The starting design was a 113-residue nanobody that the model could not place with confidence on its target, a DUF488 domain-containing protein from unclassified Candidatus Rokubacteria. All structures and binding outcomes here were computed, and none was measured. Residues are numbered sequentially along each chain, without an antibody numbering scheme.

Target: MIRTKRIYEPGQIQDGNRVLVMRLWPRGIRKETVDLWLRDLGADPANIKAWKAGRLEWPEMRRRYLAGLRRPEAQASLAKLRALARLGRVTLLCSCEDETRCHRGLLKQALNRAPRRTQKHAGGTDP

Starting design: QVQLQESGGGLVQPGGSLRLSCAASGTDLRVFPHGWYRQAPGKERELVASIIILGLTNYAESVEGRFTISRDNVKNTLYLQMNSLKPEDTAMYYCRDKRRGSWGQGTQVTVSS

Predicted structure:
């Protein structure tokens, strides 16, 4: 089962494998705090900036992040996460304060779904 | 209680090799992330290598290509194979459960002519 935590919260034994999902390394965080860095699963910094500035609404931020997960390098990182989660505990880390408005929450939801790898949006990817 | 016992240190010539061992109890190398650290005189402890449940590894830039971390899940033992040793690798070496981190006594590695 995959969990999430803000990177600035203290690490705990139940965190298991601590996986950073940010494009850029967060300021003030020592390298030992993170067990695996999967930067390809980070949200686009430009979209994060626009979201925080009020220039991008959450539904559009969500849509862009989920579309970005289709990149081959993001898919490779997702495969690593799924494999890790089958064998042990995984905690996804990013710097955002609100999990419900953050890519780590979206990623958790996507990875905790049933064995079908993806569930396509209605009208999504089929021609 | 997590208990970790390092061994395998010693004196070697530059270019030589050593294999460090870390016998672990009270922790499971398959479940919890573990690592090797080192501390040279007058310097802070630094992470040298780490390994997580899938066998994924990370290395400090200064040792990449020369050191290999591995584990034996049957013996619950962590290893550090150190090749092409340099005088700069001289330090006390420690293994540690990264989540429940007690430090062991360490094992001394000295690379000198």
């Amino acid at each position: 089962m995959i969990r999430t935590k803000r990177i600035y919260e203290p690490g705990q034994i139940q965190d298991g494998n601590r996986v950073l999902v940010m494009r850029l390394w967060p300021r003030g965080i020592r390298k030992e705090t993170v067990d695996l860095w999967l930067r390809d699963l980070g949200a686009d910094p430009a979209n994060i900036k626009a979201w925080k500035a009020g220039r991008l609404e959450w539904p559009e931020m969500r849509r862009r992040y989920l579309a970005g997960l289709r990149r081959p390098e993001a898919q490779a990182s997702l495969a690593k996460l799924r494999a890790l989660a089958r064998l042990g505990r995984v905690t996804l880390l990013c710097s955002c304060e609100d999990e419900t408005r953050c890519h780590r929450g979206l990623l958790k939801q996507a990875l905790n779904r049933a064995p079908r790898r993806t569930q396509k949006h209605a009208g999504g990817t089929d021609p | 209680q997590v208990q970790l016992q390092e061994s395998g240190g010693g004196l070697v010539q530059p270019g030589g090799s050593l294999r460090l061992s870390c016998a672990a109890s009270g922790t499971d190398l398959r479940v919890f992330p573990h690592g090797w650290y080192r501390q040279a005189p007058g310097k802070e402890r630094e992470l040298v290598a780490s390994i997580i449940i899938l066998g994924l590894t990370n290395y400090a830039e200064s040792v990449e290509g020369r050191f290999t971390i591995s584990r034996d899940n049957v013996k619950n033992t962590l290893y550090l194979q150190m090749n092409s040793l340099k005088p700069e690798d001289t330090a006390m070496y420690y293994c540690r459960d990264k989540r429940r981190g007690s430090w062991g006594q360490g094992t001394q590695v000295t690379v000198s002519s």

The first design changed proline 33 to leucine in CDR1 and arginine 99 to isoleucine in CDR3, and predicted affinity fell. Both loops became more hydrophobic, but neither this design nor the start had a reliable pose, so contacts could not explain the result.

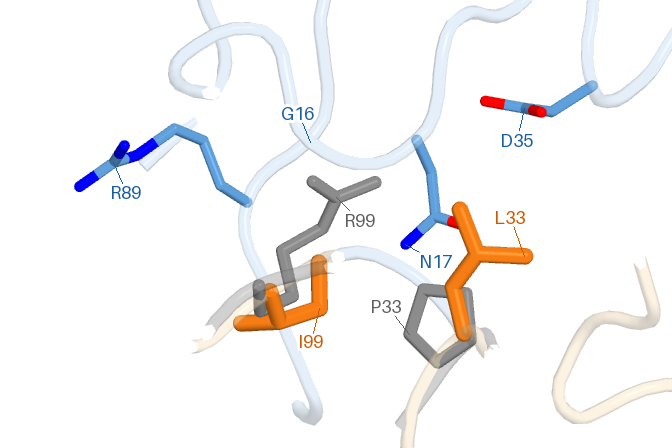
Proline 33 to leucine and arginine 99 to isoleucine near target Gly16, Asn17 and Asp35, the old binder overlaid on the new pose, with old side chains gray, new ones orange and target residues blue. Each close-up shows one of several predicted models, with close polar atoms joined by dashes; the text counts only contacts that most of the models share.

Phenylalanine 32 to valine in CDR1, with asparagine 58 to isoleucine in CDR2, was predicted to be deleterious. An aromatic ring and a polar amide gave way to branched aliphatic groups, and the placement remained uncertain.

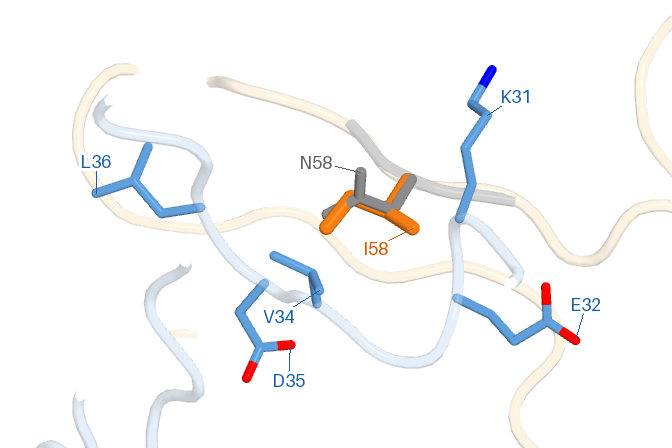
Asparagine 58 to isoleucine near target Val34, Asp35 and Leu36, the old binder overlaid on the new pose.

In CDR3, lysine 98 to arginine, arginine 99 to asparagine and arginine 100 to lysine together lowered computed binding. The loop lost a positive charge, but there was no trustworthy interface against which to judge its role.

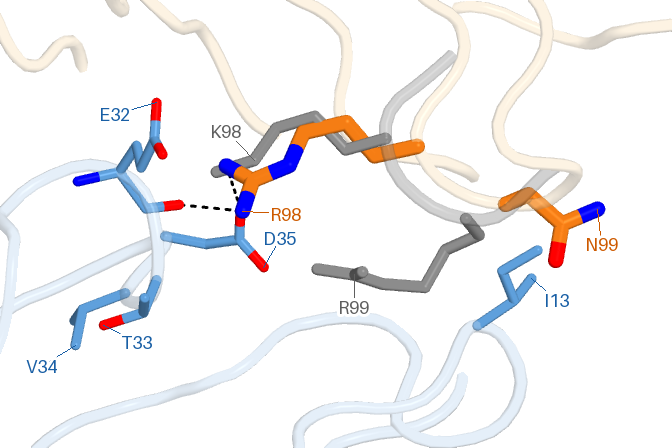
Lysine 98 to arginine and arginine 99 to asparagine near target Glu32 and Asp35, the old binder overlaid on the new pose.

With isoleucine 53 to threonine and leucine 56 to arginine, the nanobody was expected to be a weaker binder. CDR2 became more polar, and the model still settled on no clear arrangement.

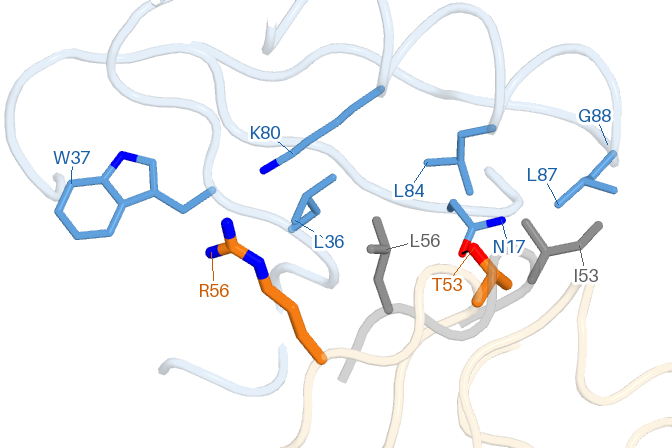
Isoleucine 53 to threonine and leucine 56 to arginine with target Leu36, Lys80, Leu84 and Leu87.

Proline 33 to leucine, paired this time with leucine 56 to valine, was predicted to bind more weakly. The docking again offered no dependable contacts, and the start remained the current lead.

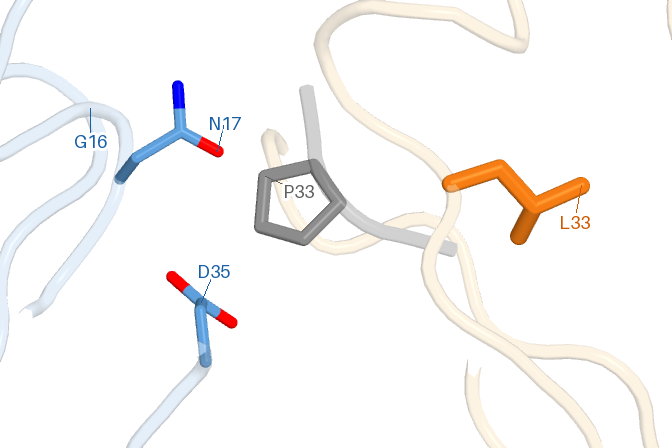
Proline 33 to leucine beside target Gly16, Asn17 and Asp35.

Serine 50 to asparagine and isoleucine 53 to proline, both in CDR2, raised predicted affinity. A defined pose emerged. Asn50 lay against target Asp35 and hydrogen-bonded to its backbone, while Pro53 rested on target Asn17, Leu84 and Leu87. The longer amide may have reached the backbone more readily, and proline may have stiffened the loop beside the helical leucines, though their contributions could not be separated. This design became the current lead.

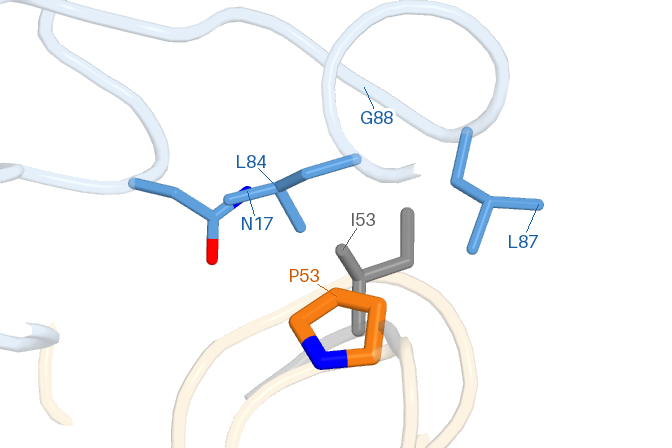
Isoleucine 53 to proline with target Asn17, Leu84 and Leu87.

Proline 33 to phenylalanine, proline 53 to leucine and arginine 99 to lysine sent computed binding sharply down. In the current lead, Pro33 touched target Asp35 and Pro53 met the helical leucines. Arg99 formed a salt bridge with Asp35 and a hydrogen bond to the target's Gly16 backbone, despite the like charge of target Arg18 nearby. The variant had no reliable pose. Lysine kept the charge but lacked arginine's broad hydrogen-bonding group, and losing either proline could also have mattered.

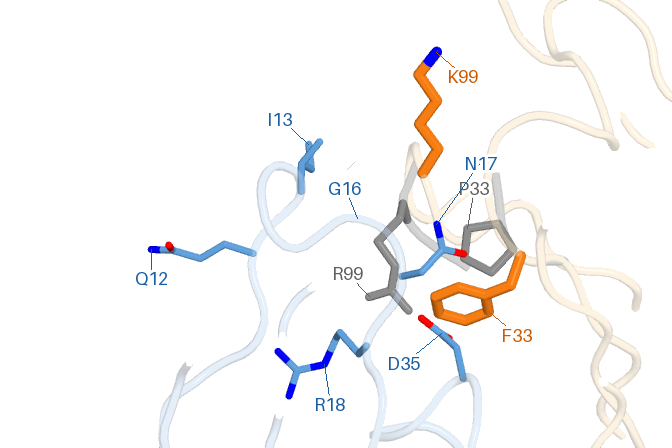
Arginine 99 to lysine and proline 33 to phenylalanine near target Gly16, Arg18 and Asp35, overlaid on the earlier pose.

Proline 33 to glutamate, with leucine 54 to serine in CDR2, was predicted to be strongly deleterious. Leu54 had lain across target Lys80, Ala83, Leu84 and Leu87, a largely nonpolar helix face poorly suited to a small hydroxyl group. Glutamate, meanwhile, would have brought a negative charge close to target Asp35. Either could explain why the pose became uncertain.

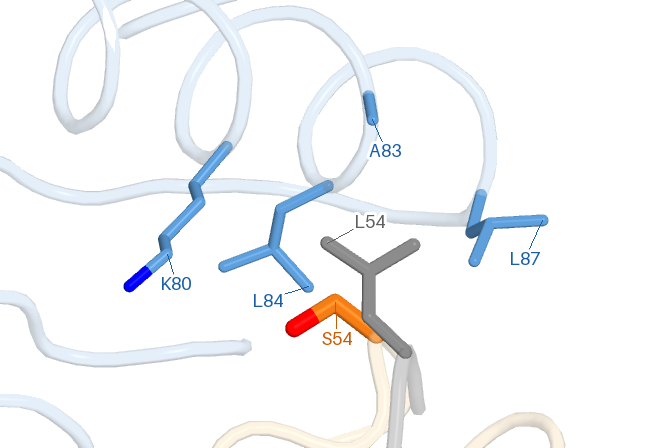
Leucine 54 to serine near target Lys80, Ala83, Leu84 and Leu87, overlaid on the earlier pose.

Predicted affinity also fell steeply with proline 33 to leucine and leucine 54 to valine. Both positions stayed nonpolar, yet the model could no longer place the binder. Valine may have been too short to cover the target helix, or leucine may have disturbed the fit Pro33 had against target Asp35.

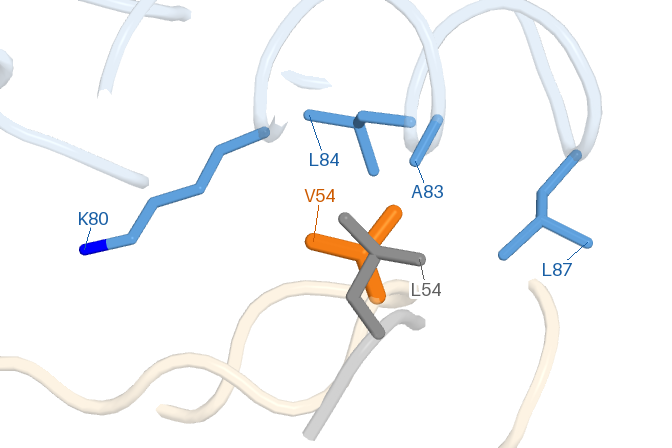
Leucine 54 to valine near target Ala83, Leu84 and Leu87, overlaid on the earlier pose.

The design with isoleucine 52 to valine and asparagine 58 to leucine, both in CDR2, was predicted to bind more tightly. Val52 kept contact with target Asp35 and Leu36 but no longer reached Leu84. Leu58 gave up asparagine's hydrogen bond to the Asp35 backbone and instead packed against target Val34 and Asp35. Binder Asn50 gained a hydrogen bond to the Val34 backbone, while framework Tyr37 lost touch with target Glu32. The new nonpolar packing plausibly outweighed the losses, and both mutations passed into the current lead.

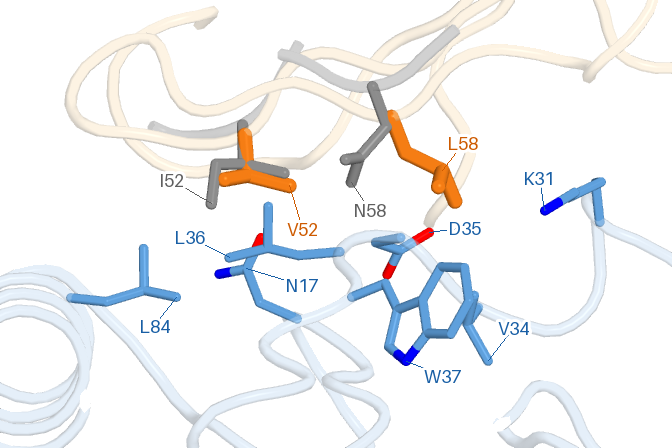
Isoleucine 52 to valine and asparagine 58 to leucine with target Val34, Asp35, Leu36 and Leu84.

Leucine 58 to tyrosine and lysine 98 to arginine gave what was expected to be a much weaker binder. Leu58 had covered target Val34 and Asp35, while Lys98 had hydrogen-bonded to the backbone of target Glu32 and Val34 and paired with the charge of Asp35. Both replacements were bulkier and may have crowded this loop, although the unresolved pose could not confirm it.

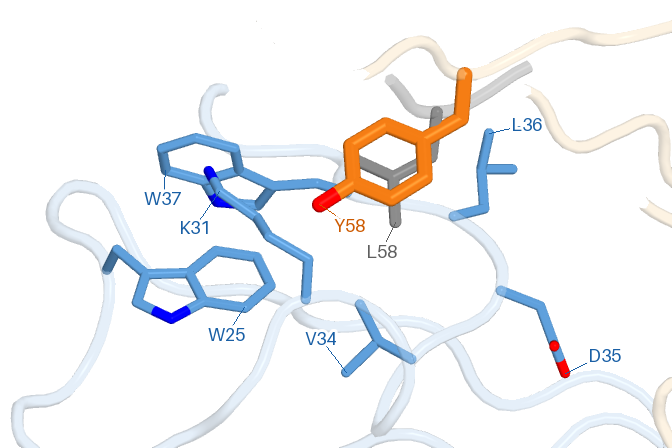
Leucine 58 to tyrosine with target Lys31, Val34, Asp35 and Leu36.

Computed binding dropped a long way with proline 53 to histidine and arginine 99 to serine. In the current lead, Pro53 sat against target Asn17, Leu84 and Leu87, and Arg99 now leaned on target Ile13. The variant had no well-defined placement. Histidine removed proline's backbone restraint and put a polar ring by the leucines, while serine was probably too short to stand in for arginine.

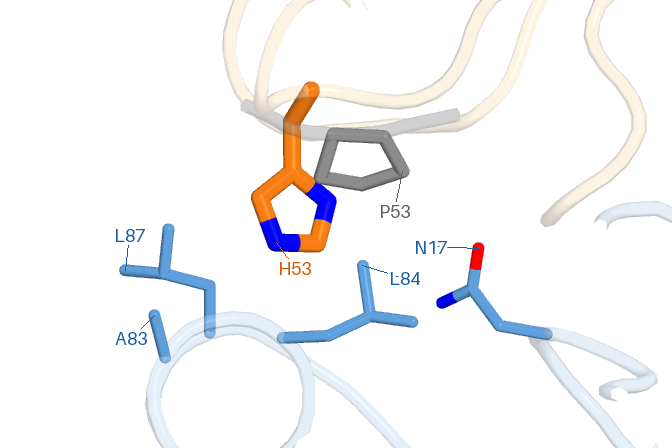
Proline 53 to histidine with target Asn17, Leu84 and Leu87.

Asparagine 50 to serine with proline 53 to leucine was predicted to bind far more weakly. Ser50 hydrogen-bonded to the backbone of target Asp35, whereas Asn50 had bonded to Val34 and packed against Asp35. Leu53 still met target Leu84 and Leu87 but lost Asn17. These modest shifts did not fully explain so large a fall, and a more flexible CDR2 may have contributed.

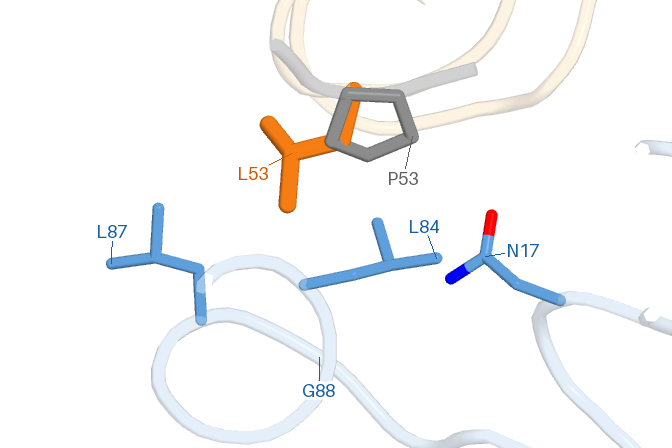
Proline 53 to leucine with target Asn17, Leu84 and Leu87.

Proline 33 to histidine, valine 52 to glutamine and tyrosine 59 to aspartate, the last in CDR2, cut predicted affinity severely. Pro33 had rested on target Asp35 and Val52 on Asp35 and Leu36, while Tyr59 only grazed target Lys31. Larger polar groups at 33 and 52 may have fitted badly, but the new pose was too uncertain to tell.

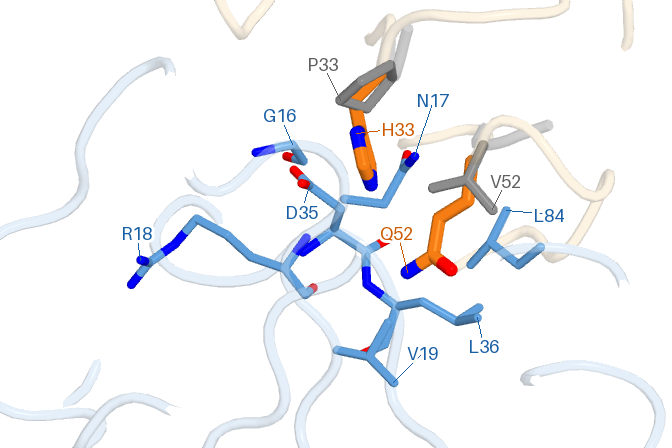
Valine 52 to glutamine and proline 33 to histidine near target Asn17, Asp35 and Leu36, overlaid on the earlier pose.

Asparagine 50 to serine, leucine 54 to glycine and leucine 58 to arginine brought computed binding down. Ser50 only brushed target Asp35, and Gly54 kept a faint contact with Leu87 where leucine had covered Ala83, Leu84 and Leu87. Arg58 exchanged packing for hydrogen bonds to the backbone of target Lys31 and Val34. Elsewhere, the binder's Val31 backbone bonded to target Asn17, binder Val52 shifted from Leu36 to Leu84, and framework Leu47 left Lys31. The new hydrogen bonds apparently did not repay the lost packing.

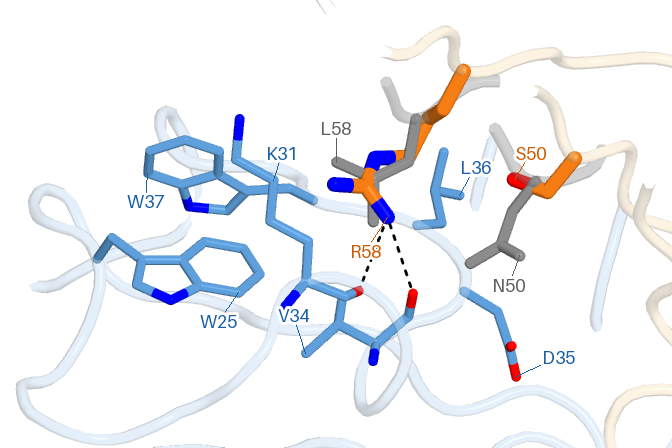
Leucine 58 to arginine and asparagine 50 to serine with target Lys31, Val34 and Asp35.

Leucine 56 to asparagine, threonine 57 to lysine and leucine 58 to proline were together predicted to be highly deleterious. Leu56 had packed against target Leu36 and Lys80, Thr57 had skimmed Leu36, and Leu58 had covered Val34 and Asp35. Removing both leucines likely cost nonpolar contact, and proline may have distorted this stretch of CDR2. No dependable pose remained.

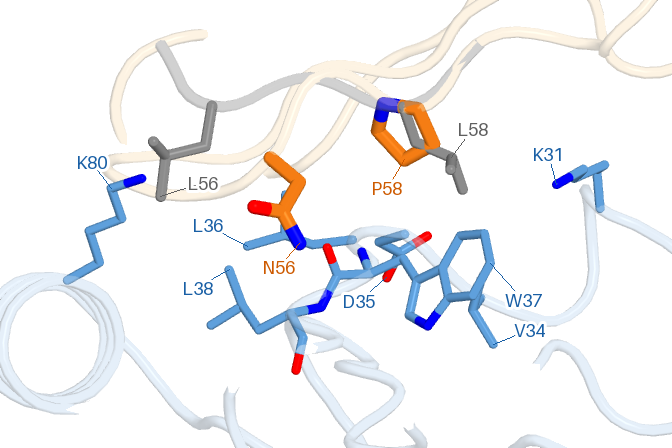
Leucine 58 to proline and leucine 56 to asparagine near target Val34, Leu36 and Lys80, overlaid on the earlier pose.

Predicted affinity rose with arginine 30 to glutamate in CDR1, valine 52 to isoleucine and leucine 56 to tyrosine. Binder Arg30 had just brushed target Leu87, and glutamate made no lasting contact. Ile52 regained target Leu84, and Tyr56 also reached Leu84 while keeping Leu36 and Lys80. Binder Tyr37 returned to target Glu32, although Asn50 lost its bond to Val34 and Pro53 moved off Leu84. The larger side chains probably filled the space between target Leu36 and the helix better, but none was tested alone. All three mutations joined the current lead.

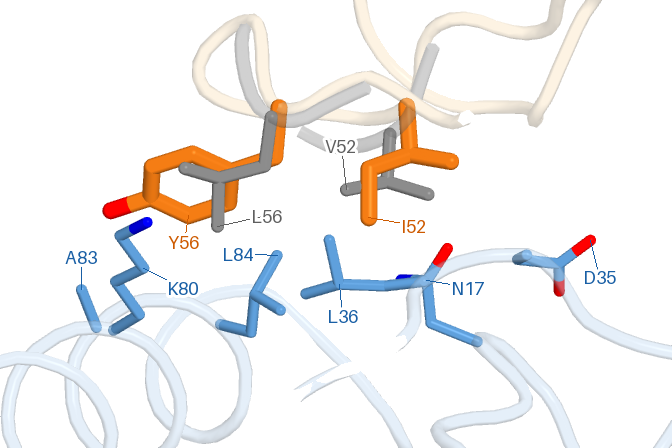
Valine 52 to isoleucine and leucine 56 to tyrosine with target Leu36, Lys80 and Leu84.

Leucine 54 to glycine with lysine 98 to arginine was expected to be a far weaker binder. Gly54 again left the target helix with little more than a glancing contact at Leu87. Arg98 kept the salt bridge to target Asp35 and the bond to the Glu32 backbone, but lost the bond to Val34. Binder Pro53 picked up Leu87, Leu58 slid from Val34 to Lys31 and Leu36, and Tyr37 left Glu32. Both the uncovered helix and the altered loop contacts probably counted.

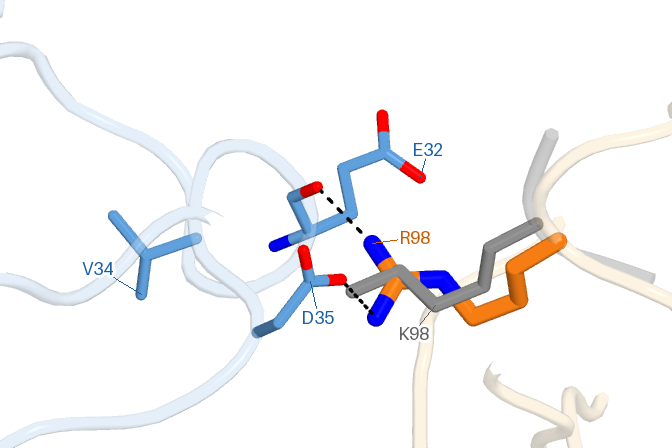
Lysine 98 to arginine with target Glu32, Val34 and Asp35.

The best design overall differed from the start by Glu30, Asn50, Pro53, Tyr56 and Leu58, with position 52 back at isoleucine. It had a confidently modelled interface and was predicted to bind far more tightly than the start.

Final design: QVQLQESGGGLVQPGGSLRLSCAASGTDLEVFPHGWYRQAPGKERELVANIIPLGYTLYAESVEGRFTISRDNVKNTLYLQMNSLKPEDTAMYYCRDKRRGSWGQGTQVTVSS

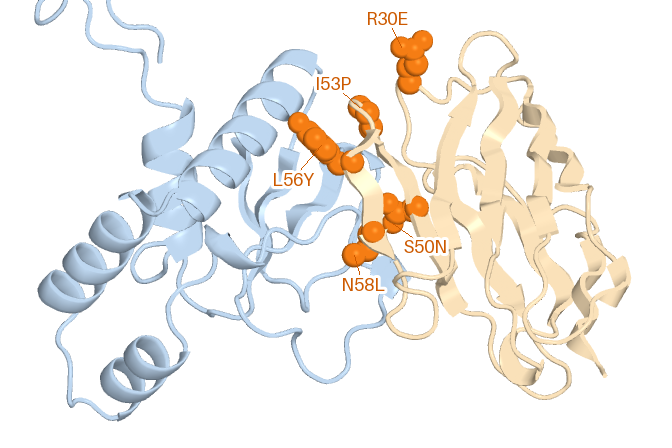
The whole final complex, with the target pale blue, the binder pale orange and side chains that differ from the start as orange spheres.

The predictions favored a binder that engaged both the target loop around Asp35 and the helix face from Lys80 to Leu87. The helix called for substantial hydrophobic side chains from CDR2: Leu54 over Ala83, Leu84 and Leu87, with Ile52 and Tyr56 spanning Leu36 and Leu84. Proline was preferred at 53, perhaps for loop shape, since it made little direct contact in the final design.

The target loop called for polar partners with packing around them. Binder Asn50 hydrogen-bonded to the Asp35 backbone, Lys98 bonded to the Glu32 and Val34 backbone, and both Lys98 and Arg99 paired with the Asp35 charge. Arg99 also bonded to the Gly16 backbone, despite nearby Arg18. Binder Pro33 packed against Asp35, and Leu58 against Val34 and Asp35. From the unmutated framework, Tyr37 met target Glu32, Leu47 met Lys31 and Glu32, and Glu44 and the Arg45 backbone held target Arg30.

The predictions disfavored shrinking Leu54, replacing Pro33, Pro53 or Arg99, returning Asn50 to serine, exchanging Lys98 for arginine, and putting polar residues such as glutamine at 52 or asparagine at 56. Tyrosine, arginine and proline at 58 also fared poorly. Every mutation was made in company, so these preferences were inferred from combinations, and Leu54 and Pro33 had the most repeated support.